Side-chain changes in an antibody Fv against a PqqD family protein

The binder, an antibody Fv, covers a largely acidic surface of helices and short loops on a PqqD family protein from a Calditrichota bacterium. All structures and binding changes here are computational predictions, unconfirmed by measurement.

Target sequence: MHYNLDRLKNFVISDTGFIFDPSTGEILNTNEVGCDILRCLQEGITDIDDIKQRILEKYDVDERTADKDIREFIPVLINLGLISMEDS

Starting binder: VH: EVQLVESGGGLVQPKGSLKLSCAASGFTFGDDSMNWVRQAPGKGLEWVARILYKDKGYVTYYADSVKDRFTISRDDSQSMLYLQMNNLKTEDTAMYYCVRTTFKYWGQGTSVTVSS VL: DIQMTQSPASLSASVGETVTITCRASGNLYNKVAWFQQKQGKSPQLLVYNANYLADGVPSRFSGSGSGTQYSLKINSLQPEDFGSYYCQHRSSNTRTFGGGTKLEIK

Here is the predicted structure of the unmutated complex.
């Protein structure tokens, strides 16, 4: 539960999956759910239940699907170096 | 289309029992946590009970007003939610709603009247 | 369990006015607050979730705010269809407790 989120601080996140890193000029693509997960992280929200609640309220998906999507997306972000685990 | 249809309401005497049912369709019922909410005539909404979905262990939670008298349960194979109500009191008189985890989808309600 | 106190219990207002409804909690809700509208004879409808996010299809004249133990729903420029009852709900624990409600009537 200890993530370094500094790289995400300045990302520009669209409503449709377009993500821009102004420091590098890189353009990344995800889907609408991925954008909302990134917005949660950008706001400092790392609690899985809080992220899940936001996804469930916005999208017409079941709870199991939201739980799965979030649990699978976080490791992807770590793997891409967009967030990192901190030793505590 | 998501549909939630409650049934099993009726007139019952104090200290009696009643079991409510909710038939769900239009979504994968077993993958959602579910709730019961009630509303006494002319009064506000009161959350009654919640049951988590299978991967969360079917854990249950209750409002203090109904704890130890009501039991929420589910049958995922039939897409059914239940509320067993025991030792009923006049203050349990209400419309009872079946509600999905986000509270975006509500049934039409089933009426319970507890009266001598 | 966290208690919710909603105020006012009733409110009269004219079309075009701005009104604010408040919920206070006995403990920190961490922005896990929802607001509902219920018109007479209908099931409640979600307006706001996570304190300040509008549900799909909800007009922008509705807004939520707050933090900690106090949260508010604001309705700008009241329309005739806005009269009815309003409820806050917390989701910060394993329960889903509602506030006592506010009946909004036309003046």
């Amino acid at each position: 539960m200890h993530y370094n989120l500094d790289r995400l601080k300045n990302f520009v996140i669209s409503d449709t999956g377009f993500i821009f890193d102004p420091s590098t000029g890189e353009i990344l693509n995800t889907n609408e759910v991925g954008c909302d997960i990134l917005r949660c992280l950008q706001e400092g929200i790392t609690d899985i239940d809080d992220i899940k609640q936001r996804i469930l309220e916005k999208y017409d998906v079941d709870e199991r699907t939201a739980d799965k999507d979030i649990r699978e997306f976080i490791p992807v972000l770590i793997n891409l170096g967009l967030i990192s685990m901190e030793d505590s | 289309e998501v549909q939630l249809v409650e049934s099993g309401g009726g007139l019952v005497q104090p200290k009696g029992s009643l079991k409510l049912s909710c038939a769900a369709s239009g979504f994968t019922f077993g993958d959602d946590s579910m709730n019961w909410v009630r509303q006494a005539p002319g009064k506000g909404l009161e959350w009654v009970a919640r049951i988590l979905y299978k991967d969360k262990g079917y854990v249950t939670y209750y409002a203090d007003s109904v704890k130890d008298r009501f039991t929420i349960s589910r049958d995922d194979s039939q897409s059914m939610l239940y509320l067993q109500m025991n030792n009923l009191k006049t203050e349990d008189t209400a419309m009872y709603y079946c509600v999905r985890t986000t509270f975006k989808y509500w049934g039409q309600g089933t009426s319970v009247t507890v009266s001598s | 369990d966290i208690q919710m106190t909603q105020s006012p219990a009733s409110l009269s207002a004219s079309v075009g006015e701005t009104v604010t409804i408040t919920c206070r909690a006995s403990g920190n809700l961490y922005n896990k607050v929802a607001w509902f509208q219920q018109k007479q004879g209908k099931s409640p409808q979600l307006l706001v979730y996570n304190a300040n996010y509008l549900a799909d299809g909800v007009p922008s004249r509705f807004s939520g705010s707050g933090s900690g133990t106090q949260y508010s729903l604001k309705i700008n420029s009241l329309q005739p269809e806005d009269f009815g009852s309003y409820y806050c709900q917390h989701r910060s624990s394993n329960t889903r407790t509602f506030g006592g409600g506010t009946k909004l009537e036309i003046k």

H: and L: mark the binder's heavy and light chains, each numbered sequentially; unprefixed residues belong to the target. Initially, the heavy chain lies across Leu56 to Asp67, while the light chain meets Glu43, Asp50, Arg54 and Glu57. Each step modifies the parent, the best design so far, and is compared with it.

Step 1. Variant H:R100F/L:N50D has sharply decreased predicted affinity. In the parent, H:Arg100 grazes Asp60, Val61 and Asp62, and L:Asn50 grazes Asp50 and Gln53. The variant cannot be placed reliably. Removing a positive charge and adding a negative one probably suits this acidic surface poorly.

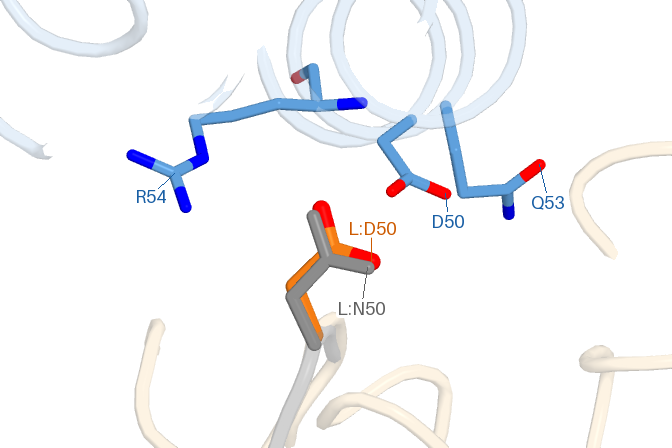
L:N50D, overlaid on the parent's pose near Asp50, Gln53 and Arg54, with the old side chain gray, the new one orange and target residues blue. In every panel, a dashed line is a polar contact in that particular model; some don't hold up in repeat predictions, and the text doesn't count them.

Step 2. With H:Y53F/L:R91Y, modelled binding appears greatly diminished, and no dependable pose emerges. H:Tyr53 in CDR-H2 rests against Glu63 and Arg64 and hydrogen-bonds to Asp67 through a hydroxyl that phenylalanine lacks. L:Arg91 only brushes Gln53, but its charge may matter. Either change could be responsible.

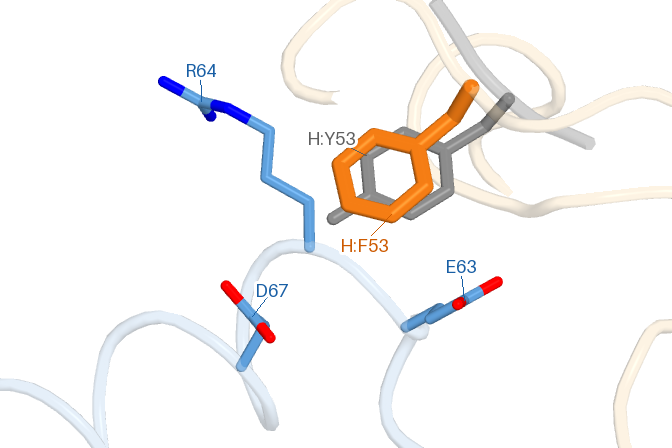
H:Y53F beside Glu63, Arg64 and Asp67.

Step 3. The L:D56N variant is predicted to perform on par with the parent. This CDR-L2 aspartate has no lasting contact, whereas asparagine forms backbone-mediated hydrogen bonds with Glu57, and H:Lys104 gains a salt bridge to the same residue. These additions bring no clear benefit, and the parent stays.

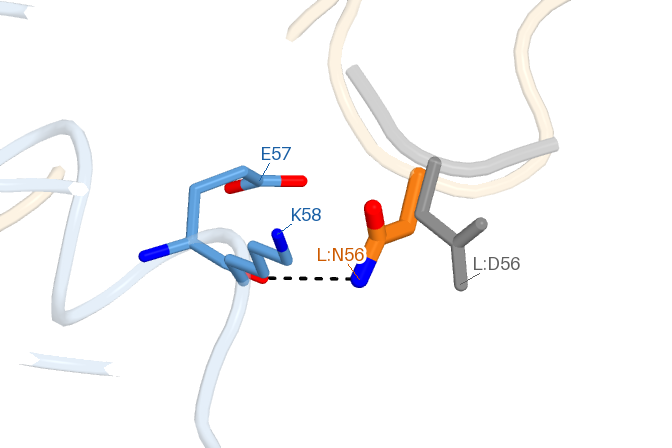
L:D56N near Glu57 and Lys58, with the parent overlaid on the variant's pose.

Step 4. Variant H:D31N/H:T102Q is predicted to enhance affinity. In CDR-H1, H:Asp31 sits against the like-charged Asp62; asparagine hydrogen-bonds to it instead and still packs against Asp62 and Arg64. H:Gln102 contacts Leu56, as threonine did. Relief of repulsion is a plausible cause, though neither change is tested alone. Both carry forward.

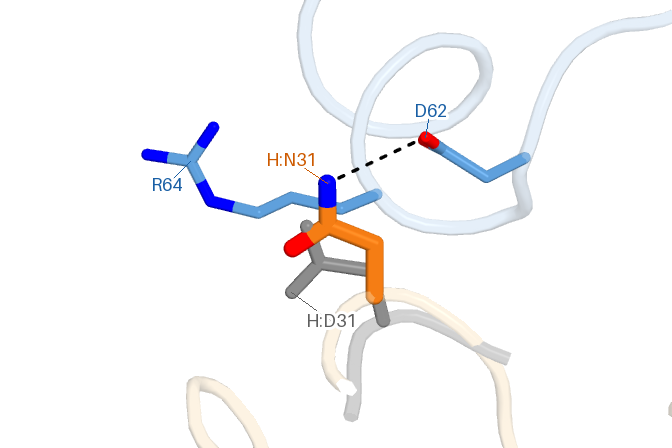
H:D31N beside Asp62 and Arg64.

Step 5. Carrying H:Y53N/L:A55G, the binder is expected to interact far more weakly than the parent. Asparagine lacks the ring and reach with which H:Tyr53 covers Glu63 and Arg64 and meets Asp67. Glycine removes a methyl group near Glu57 and may loosen CDR-L2. Without a credible pose, these explanations remain tentative.

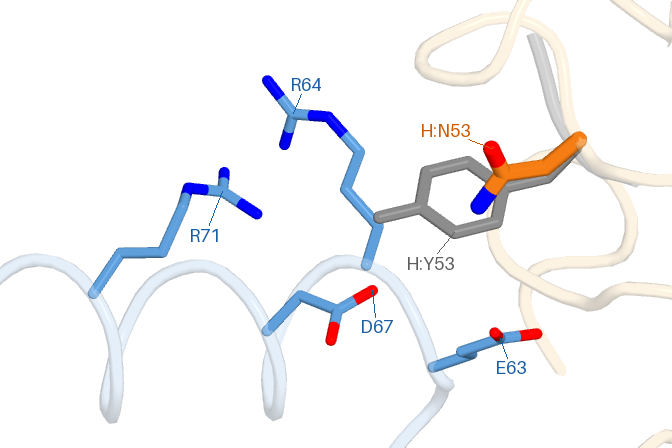
H:Y53N, overlaid on the parent's pose near Glu63, Arg64, Asp67 and Arg71.

Step 6. For H:N31Y/H:D55M, computed affinity falls steeply, and the variant finds no convincing placement. Tyrosine puts a bulky ring where H:Asn31 fits against Asp62 and Arg64, while methionine cannot reproduce the salt bridge from H:Asp55 to Arg64.

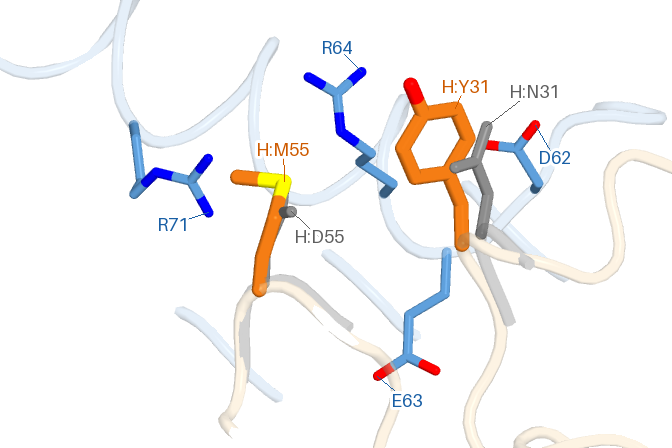
H:N31Y/H:D55M, overlaid on the parent's pose near Asp62, Glu63, Arg64 and Arg71.

Step 7. In the presence of H:N31Y/H:D55Q, predicted binding is greatly reduced, again without a reliable pose. Glutamine is polar but has no charge to pair with Arg64. Since this variant and the last both contain H:Tyr31, the ring and the missing salt bridge cannot be judged separately.

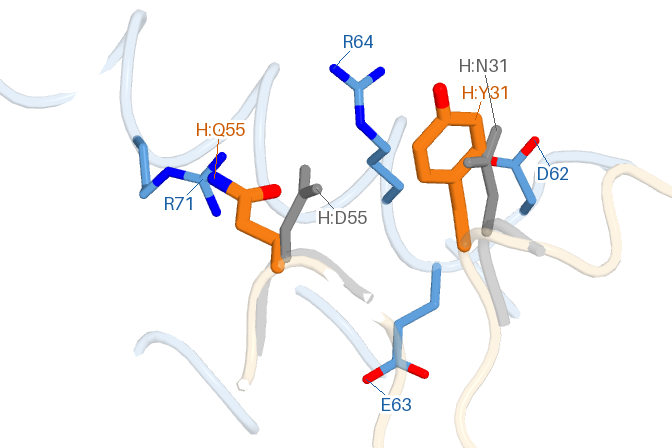
H:N31Y/H:D55Q, overlaid on the parent's pose near Asp62, Glu63, Arg64 and Arg71.

Step 8. Against the target, H:Y53P/L:R91K performs far worse than the parent in the model. Proline removes the tyrosine's ring and hydroxyl and constrains the backbone. Lysine keeps the charge of L:Arg91 but may not reproduce its hydrogen bond to Gln53 in this parent. The pose is too uncertain to show which matters.

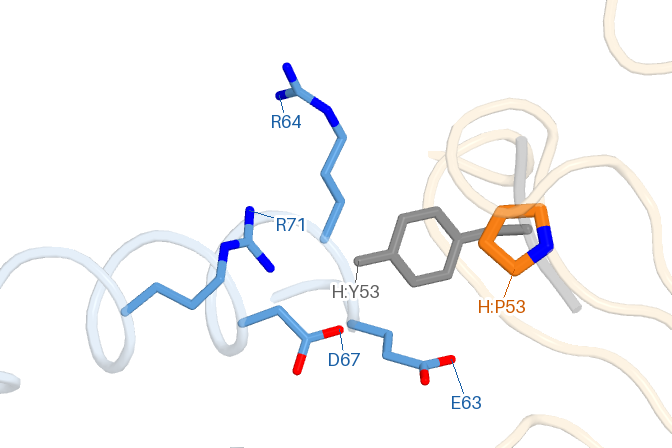
H:Y53P, overlaid on the parent's pose near Glu63, Arg64, Asp67 and Arg71.

Step 9. Variant H:K56E/L:D56N is computed to be affinity-enhancing. H:Lys56 pairs with Asp67 but lies near the positive Lys52; glutamate gives up that salt bridge and avoids that repulsion, while facing the like charge of Asp67. L:Asn56 adds a hydrogen bond to the Glu57 backbone. Its neutrality in step 3 points toward H:K56E, but the parent differed, and the contacts do not clearly explain the gain. Both changes are kept.

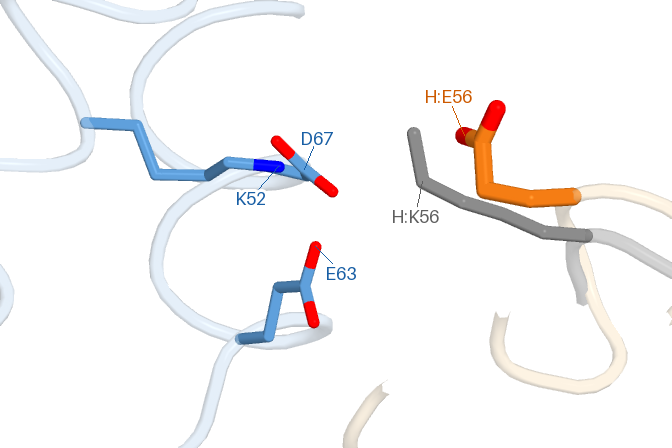
H:K56E with Lys52, Glu63 and Asp67.

Step 10. Carrying L:Y49W, the binder forms a predicted interaction about as strong as the parent's. This framework tyrosine lies against Gln53, Arg54 and Glu57. Tryptophan retains the latter two contacts, while neighboring L:Asn50 loses its hold on Asp50. The larger ring seems tolerated, but is not adopted.

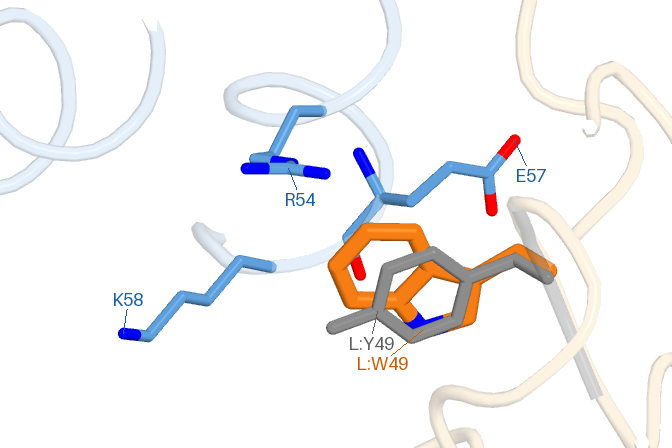
L:Y49W near Arg54, Glu57 and Lys58, with the parent overlaid on the variant's pose.

Step 11. Variant H:R100Y/H:T101L shows decreased predicted affinity. In CDR-H3, H:Tyr100 only skims Asp62 and lacks arginine's charge. H:Leu101 packs against Leu56, giving up threonine's packing and hydrogen bond with Glu63. L:Tyr53 gains a hydrogen bond to Arg54, but this apparently cannot offset a less polar, less positive loop facing acidic residues.

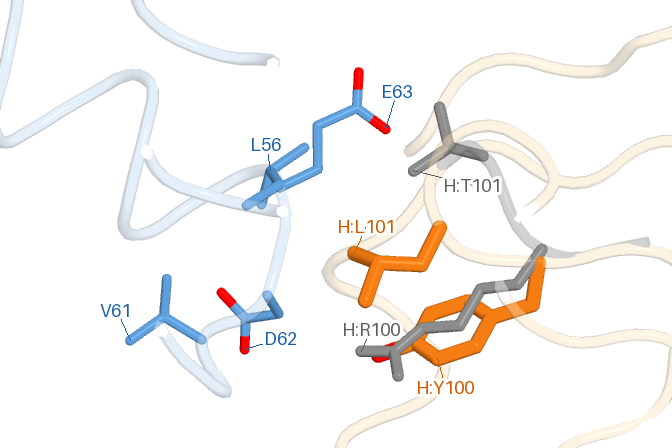
H:R100Y/H:T101L with Leu56, Val61, Asp62 and Glu63.

Step 12. With H:Y53F alone, modelled binding appears diminished. The ring still rests on Glu63 and Arg64, but the hydrogen bond to Asp67 disappears, which suggests that the hydroxyl contributes. The loss is milder than in step 2, so L:R91Y may have added to that one, although the parents differ.

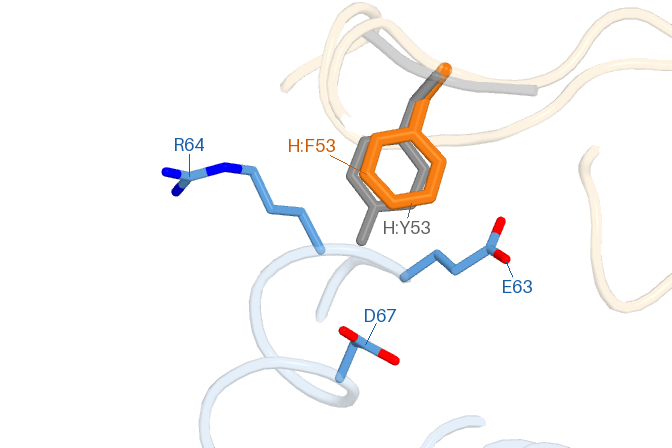
H:Y53F beside Glu63, Arg64 and Asp67.

Step 13. The L:Y53M variant is expected to perform about as well as the parent. In CDR-L2, tyrosine hydrogen-bonds to Glu43 and contacts Ile45; methionine instead lies along Arg54. The two sets of contacts seem interchangeable, and tyrosine stays.

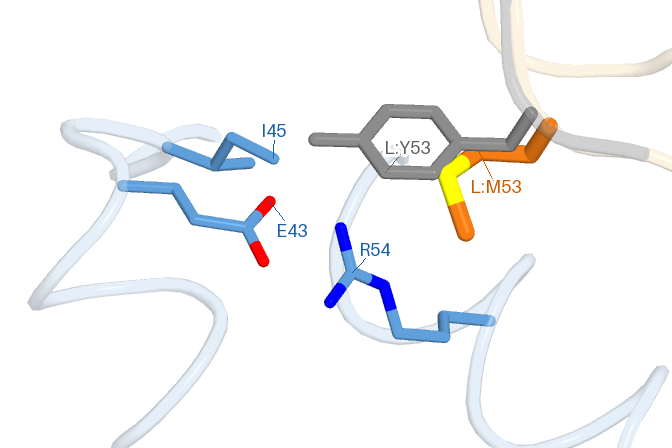
L:Y53M with Glu43, Ile45 and Arg54.

Step 14. Variant H:Q102I raises predicted affinity. Glutamine makes only glancing contact with Gln53 and Leu56 in this parent, whereas isoleucine packs against both and against Glu57. L:Ala55 also settles against Glu57, while H:Thr101 loses its packing with Glu63. A branched hydrophobic side chain probably suits Leu56 and the aliphatic parts of its neighbors. This becomes the parent.

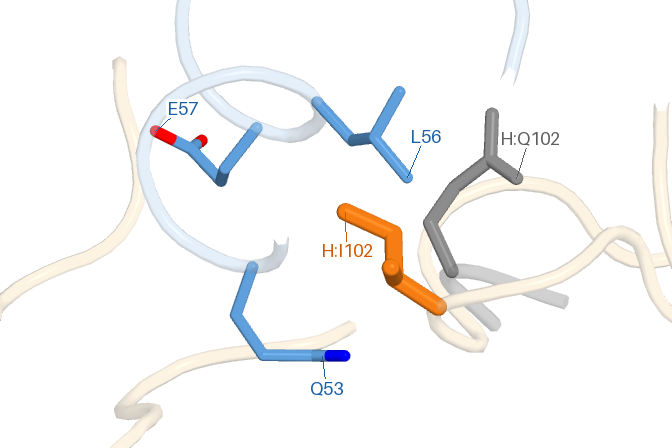
H:Q102I against Gln53, Leu56 and Glu57.

Step 15. Carrying H:S33N/H:I102F, the binder has a far weaker computed interaction. H:Asn33 keeps serine's hydrogen bonds to Glu63 and adds packing. H:Phe102 retains Gln53 and Leu56 but trades Glu57 for Lys52 and Glu63. Despite some gains elsewhere, H:Tyr53 loses its bond to Asp67, H:Asp32 its packing with Asp62, and L:Ala55 its packing with Glu57. Extra bulk at either position may shift the fit.

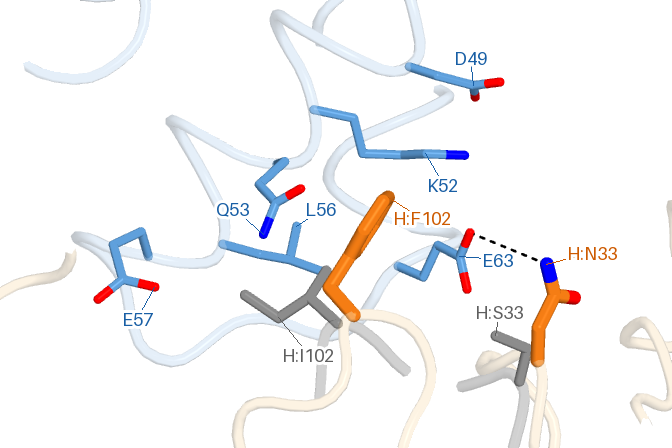
H:S33N/H:I102F with Asp49, Lys52, Gln53, Leu56, Glu57 and Glu63.

Step 16. For H:T101N, predicted affinity roughly matches the parent's. Asparagine loses threonine's hydrogen bond to Glu63 and only brushes that residue and Leu56. The bond therefore seems dispensable, and the loss in step 11 more likely reflects leucine's own character or the replacement of H:Arg100. Threonine is retained.

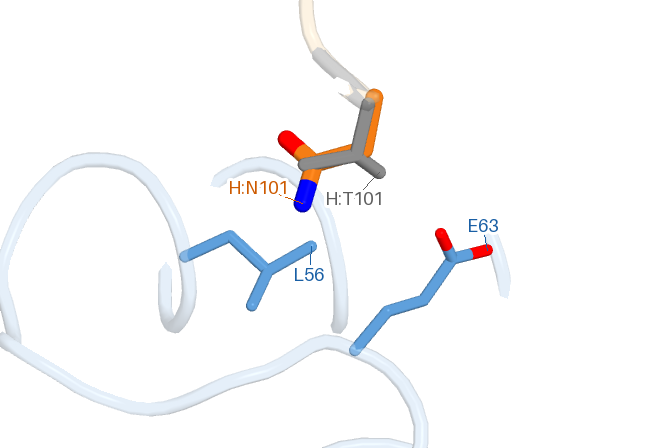
H:T101N near Leu56 and Glu63.

Step 17. In the presence of H:D55G/L:N50K, modelled binding appears greatly diminished, with no trustworthy pose. Glycine removes the salt bridge to Arg64. Lysine might complement nearby acids, but it is much longer than L:Asn50, which packs against Asp50 and hydrogen-bonds to its backbone. Neither effect is isolated.

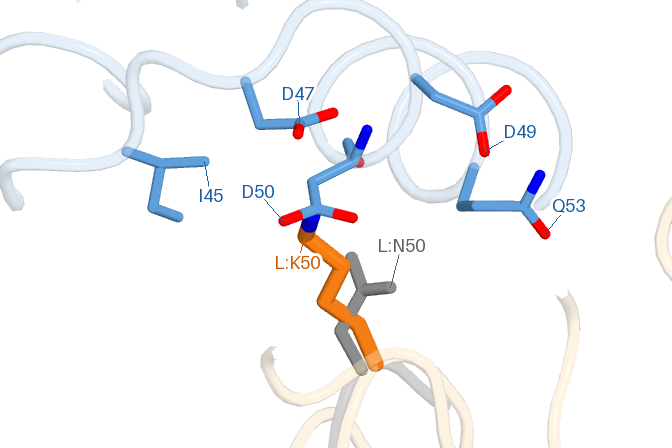
L:N50K, overlaid on the parent's pose near Ile45, Asp47, Asp49, Asp50 and Gln53.

The best design is that of step 14, carrying H:D31N/H:K56E/H:T102I/L:D56N relative to the start. It is predicted to bind far better than the starting Fv, with moderate confidence in the modelled interface.

Final binder: VH: EVQLVESGGGLVQPKGSLKLSCAASGFTFGNDSMNWVRQAPGKGLEWVARILYKDEGYVTYYADSVKDRFTISRDDSQSMLYLQMNNLKTEDTAMYYCVRTIFKYWGQGTSVTVSS VL: DIQMTQSPASLSASVGETVTITCRASGNLYNKVAWFQQKQGKSPQLLVYNANYLANGVPSRFSGSGSGTQYSLKINSLQPEDFGSYYCQHRSSNTRTFGGGTKLEIK

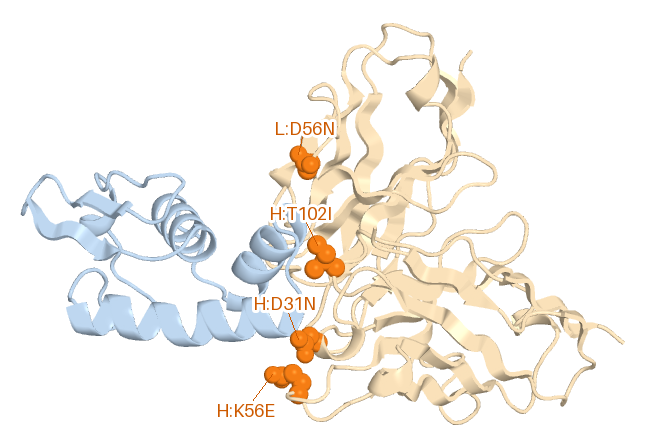
The final complex, with the target pale blue, the binder pale orange and side chains that differ from the start as orange spheres.

The predictions favor a branched hydrophobic residue at H:102 against Leu56, and tyrosine at H:53, covering Glu63 and Arg64 while bonding to Asp67. Single changes support both choices. Paired changes suggest a neutral amide at H:31 beside Asp62, small serine at H:33 against Glu63, and acids at H:55 and H:56, which pair with Arg64 and Arg71 in the final model. There, positive side chains meet the target's acids: H:Lys104 pairs with Glu57, L:Lys32 with Asp47 and Asp50, and L:Arg91 with Asp49 and Asp50.

L:49, L:53, L:56 and H:101 each tolerate the alternative tested alone. The models argue against removing the H:Tyr53 hydroxyl and, less certainly because the changes came in pairs, against placing aromatic rings at H:31 or H:102 or replacing H:Asp55, H:Arg100, L:Asn50 or L:Arg91.